Engineer: How does a small binder grip a surface where acidic side chains, which are costly to pull away from water, lie among aromatic and aliphatic ones? That is the problem posed by Immunity protein 22 from Pseudomonadota.

The target sequence is: MSLKDYSDEDDYYTQEFEKEGVVSIWVGLTDNANDPEELDALQDLCGVGYYELDNQEANCFDFNLVTLQELLEDISYSKSFMIDALDRAREKGLSEARWVIVQYEFEYNPSKVKREVSDDPVFLGCFSYVAE

The starting minibinder, 94 residues long, is: SRAEREEYVAESREYLERIAREHPDTPLGRALARFLRLLDEVGGDPREDEAVQARVEEIREAAKGTPKAWGINKAMRPLVLDASRRAQEREARR

Analyst: Every structure and outcome here is a computed prediction, unsupported by any experiment. Each mutant is compared with the template, meaning the best design so far.

Engineer: What does Y to R at position 15, in helix 1, do?

Analyst: It is predicted to impair binding severely. Binder Y15 rests against target L53 and D54, whereas the arginine mutant has no reliable placement. A positive charge might seem suited to D54, but the ring's broad packing surface probably matters more.

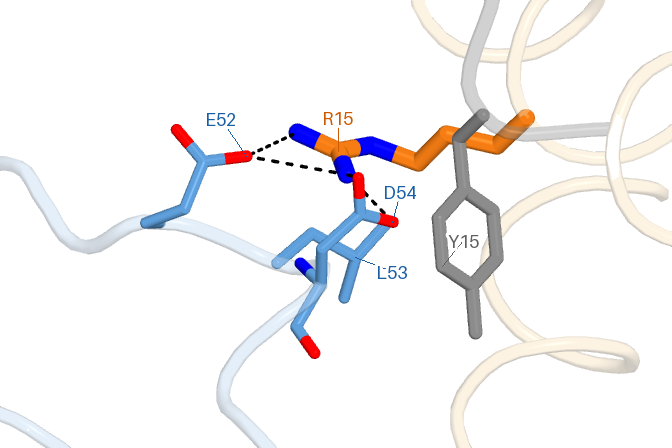
Y to R at position 15, with the old side chain gray, the new one orange, and target E52, L53 and D54 blue. Each close-up shows one of several predicted models, with close polar atoms joined by dashes; the text follows the consensus of the predictions, so the two can differ.

Engineer: And E to Y at position 4, in the opening loop, with R to Q at position 77, in helix 4?

Analyst: The modelled interface improves, and this becomes the template. Binder E4 sits near the like charge of target D8; tyrosine removes that repulsion without making a steady contact. Position 77 trades a salt bridge with target E38 for packing against S2 and hydrogen bonds to the backbone of L3 and E37. Either mutation could be responsible.

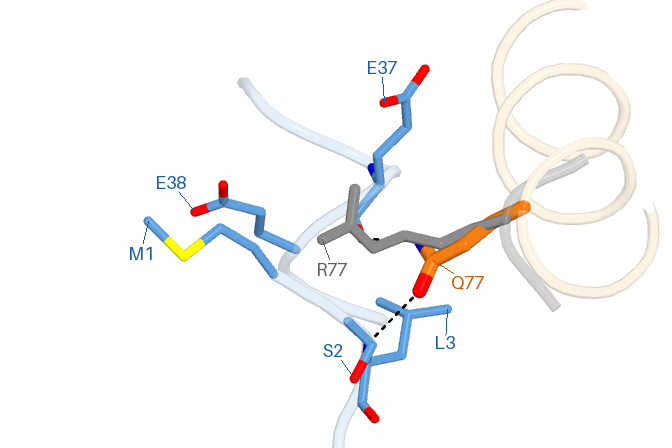
R to Q at position 77, with target S2, L3, E37 and E38.

Engineer: What about K to E at position 74, in helix 4?

Analyst: That is predicted to weaken binding greatly. Binder K74 forms a salt bridge with target D40 and a hydrogen bond with Y51. Glutamate would put acid against acid, which may be why no dependable binding mode emerges.

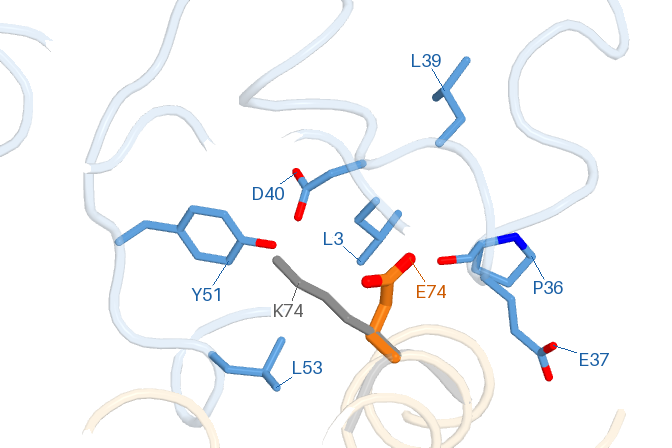
K to E at position 74, overlaid on the template pose beside target D40 and Y51.

Engineer: Suppose we combine Q to R at position 77 with Q to E at position 88, both in helix 4?

Analyst: The pair is predicted to diminish binding. Binder R77 regains its salt bridge with target E38 but loses glutamine's hydrogen bonds to the target backbone. Position 88 has no steady contact either way. That suggests glutamine suits position 77 better, though the added acid could also contribute.

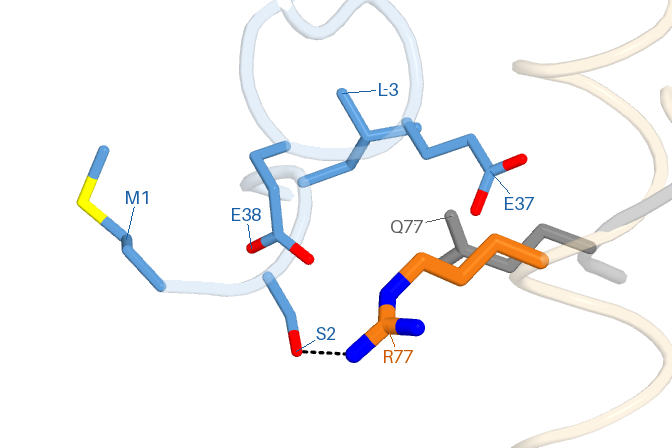
Q to R at position 77, near target S2, E37 and E38.

Engineer: How does L to V at position 81, also in helix 4, fare?

Analyst: It is predicted to boost binding substantially, so V81 joins the template. Local contacts don't explain this: leucine only grazes target S2, and valine has no steady partner. Elsewhere, binder R2 gains a salt bridge with target D8, and binder Y4 packs against target L3 and hydrogen-bonds to its backbone, while binder Q77 loses its backbone bonds. Perhaps the smaller side chain lets the opening loop settle differently.

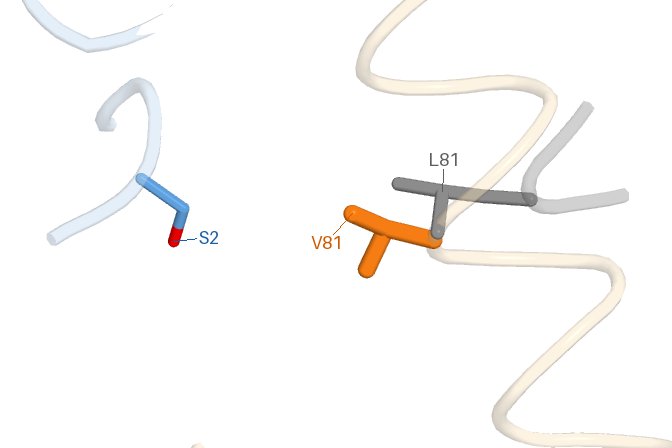
L to V at position 81, with target S2.

Engineer: What happens with K to I at position 74 plus A to H at position 75?

Analyst: The modelled interface deteriorates sharply, and the binder sits differently. Isoleucine touches target P36 but cannot supply lysine's polar bonds to D40 and Y51. Binder H75 packs against target L53, which alanine only brushes, and hydrogen-bonds to the backbone of Q56. Either the lost charge or the added bulk could displace the binder.

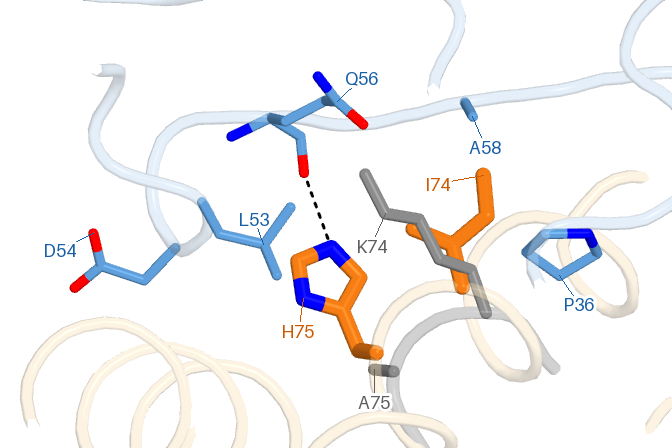
K to I at position 74 and A to H at position 75, with the old binder overlaid on the new pose near target P36, L53 and Q56.

Engineer: And W to S at position 70, in helix 4, with K to A at position 74?

Analyst: This is predicted to be highly deleterious. Binder W70 lies against a largely hydrophobic patch of target A33, P36, A58, C60, F63 and W99. Serine is too small and polar to cover it, and alanine cannot pair with target D40. The mutant has no credible placement, and the two losses can't be separated.

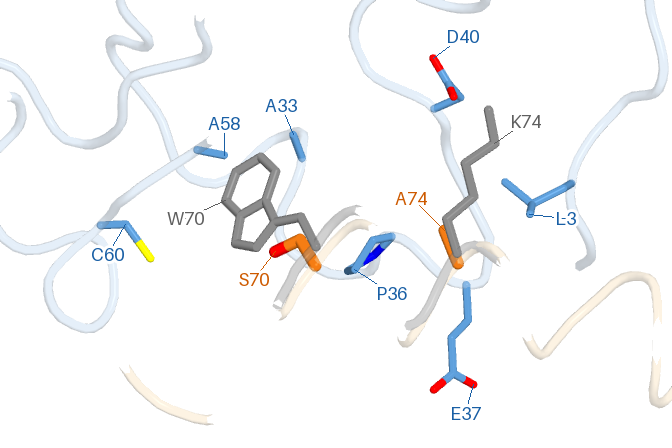
W to S at position 70 and K to A at position 74, overlaid on the template pose near target A33, P36, D40 and A58.

Engineer: What of E to L at position 11, in helix 1, with K to F at position 74?

Analyst: Together they are predicted to impair binding heavily. Binder E11 hydrogen-bonds to target Y12 and Y13 and leans on Y50. Both mutations replace polar partners with hydrocarbon, plausibly leaving the target's hydroxyls and D40 unsatisfied, and no convincing complex forms.

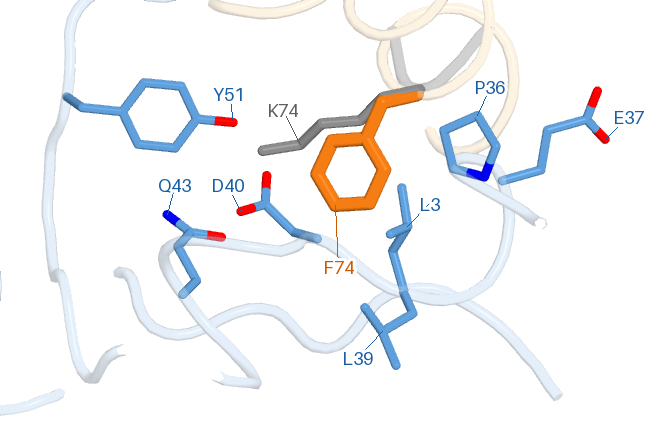
K to F at position 74, overlaid on the template pose near target D40, Q43 and Y51.

Engineer: Take R to V at position 5, in the opening loop, with A to L at position 75.

Analyst: Predicted binding weakens drastically. Binder R5 hydrogen-bonds to target D5 through backbone, bonds to S7, and packs against S7 and D8. Valine lacks that polar reach, while leucine may crowd target L53. With the mutant's placement uncertain, both explanations are tentative.

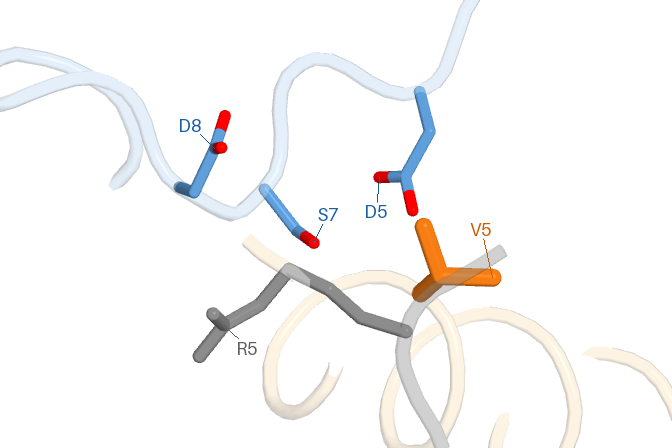
R to V at position 5, overlaid on the template pose beside target D5, S7 and D8.

Engineer: How about V to N at position 42, in a loop, with W to L at position 70?

Analyst: The modelled interface deteriorates badly. Position 42 has no steady target contact in either form. Binder L70 touches target P36 and D40, abandoning most of the patch that tryptophan covers. Hydrophobicity alone seems insufficient, although N42 might also disturb the binder's fold.

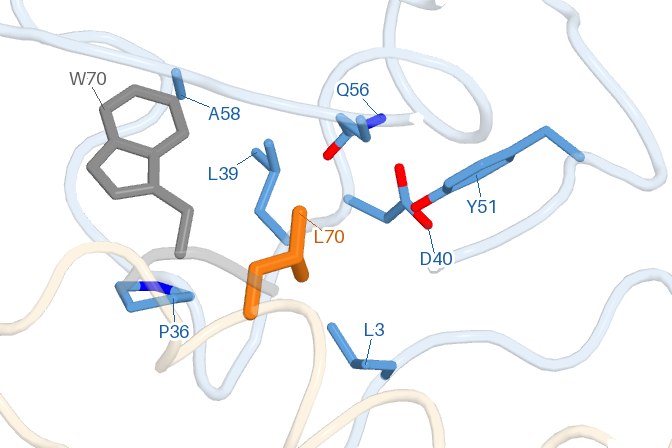
W to L at position 70, with target P36, D40 and A58.

Engineer: What does Y to Q at position 4 do?

Analyst: It is predicted to diminish binding greatly. Glutamine hydrogen-bonds to the backbone of target S7 but gives up tyrosine's packing against L3 and D5 and its bond to the L3 backbone. Binder R2 and R5 lose polar contacts too, so the ring appears to help position the whole loop.

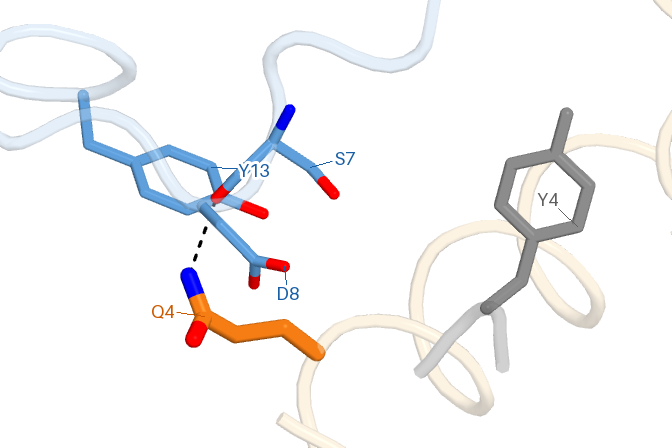
Y to Q at position 4, with the old binder overlaid on the new pose near target S7, D8 and Y13.

Engineer: And E to R at position 11?

Analyst: That mutation is predicted to be strongly deleterious. Arginine keeps the packing against target Y50 and hydrogen-bonds to it, but the bonds to Y12 and Y13 disappear, along with several contacts of the binder's opening loop. Although the target is acidic overall, these two tyrosines apparently prefer a hydrogen-bond acceptor.

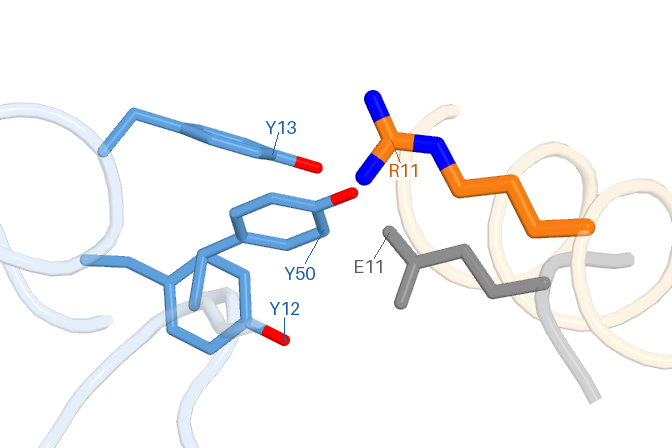
E to R at position 11, with target Y12, Y13 and Y50.

Engineer: What about Q to E at position 77?

Analyst: It is predicted to weaken binding. In this template, binder Q77 rests against target L3 and E37. Glutamate retains the L3 contact but brings a negative charge close to E37. Since the shape hardly changes, repulsion is the likely cost.

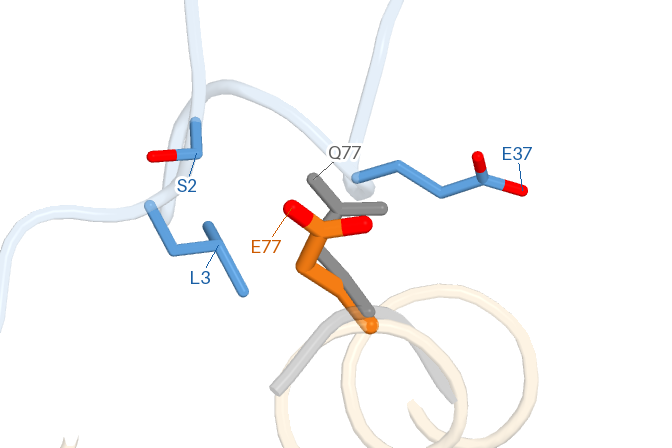
Q to E at position 77, beside target S2, L3 and E37.

Engineer: How does K to G at position 74 fare?

Analyst: Predicted binding is severely impaired, with no trustworthy placement. Glycine removes the side chain that engages target L3, P36, D40 and Y51, and its flexibility may also loosen helix 4.

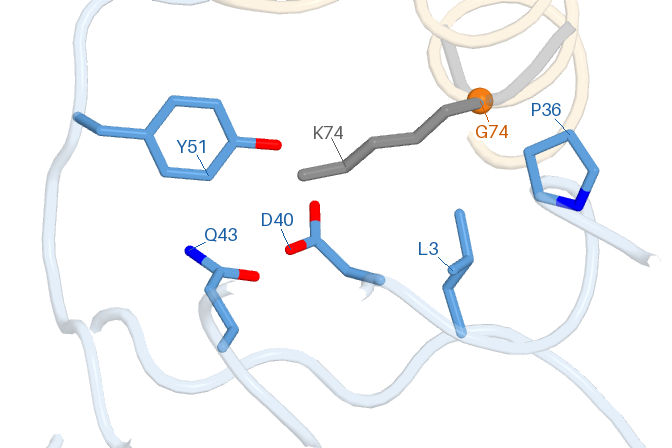
K to G at position 74, overlaid on the template pose near target L3, P36, D40 and Y51.

Engineer: Consider T to Y at position 66 with P to H at position 67, in the loop before helix 4.

Analyst: The modelled interface deteriorates markedly. Position 66 only skims target A58 either way. Binder H67 keeps the backbone-to-backbone bond with target A58 and adds a hydrogen bond to E57, but loses proline's packing against I75, and the binder shifts. Proline's rigidity may shape this loop, though the tyrosine could share the blame.

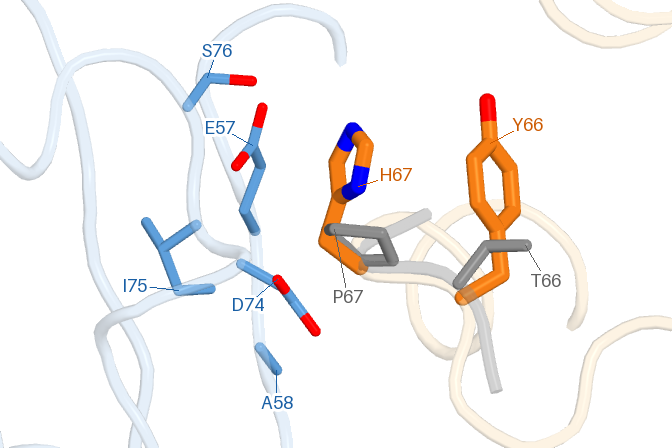
T to Y at position 66 and P to H at position 67, with target E57, A58 and I75.

Engineer: And Y to W at position 8, in helix 1, with K to R at position 74?

Analyst: This pair is predicted to strengthen binding and becomes the template. Binder Y8 touches only target D5, whereas the larger tryptophan spreads across L3, K4, D5 and S7. Binder R74 preserves the salt bridge with target D40 and packing against L3, adding L53 while giving up P36 and Y51. Broader packing with charge retained is a plausible explanation, but neither mutation can take sole credit.

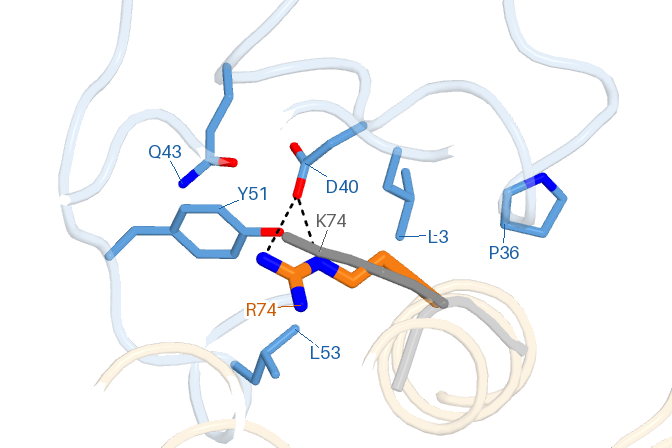
K to R at position 74, with target L3, D40, Y51 and L53.

Engineer: Which design comes out best overall?

Analyst: That one, with predicted binding far stronger than the start. It carries E to Y at position 4, Y to W at position 8, K to R at position 74, R to Q at position 77 and L to V at position 81.

Its sequence is: SRAYREEWVAESREYLERIAREHPDTPLGRALARFLRLLDEVGGDPREDEAVQARVEEIREAAKGTPKAWGINRAMQPLVVDASRRAQEREARR

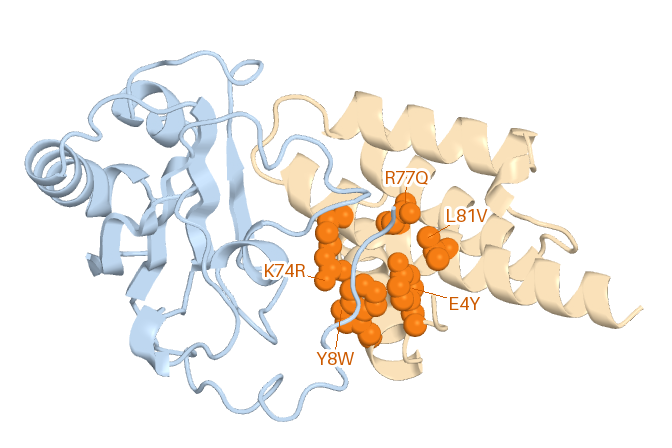
The final complex, with the target pale blue, the binder pale orange, and side chains that differ from the start as orange spheres.

Engineer: So what does this target want from a binder?

Analyst: The predictions favor aromatics at binder positions 4 and 8 against the target's N-terminal loop, tyrosine at 15 against target L53 and D54, and tryptophan at 70 across the hydrophobic patch. They also favor a positive side chain at 74 facing target D40, glutamate at 11 facing the tyrosine pair, neutral glutamine at 77, and valine over leucine at 81. Binder R5, P67 and A75 look worth keeping, though their evidence, like that for W8 and W70, comes from paired mutations.

They argue against removing the charge at 74, placing acids beside target D40 or E37, and adding arginine simply because the target is acidic. Each charge needs to suit its immediate neighbors.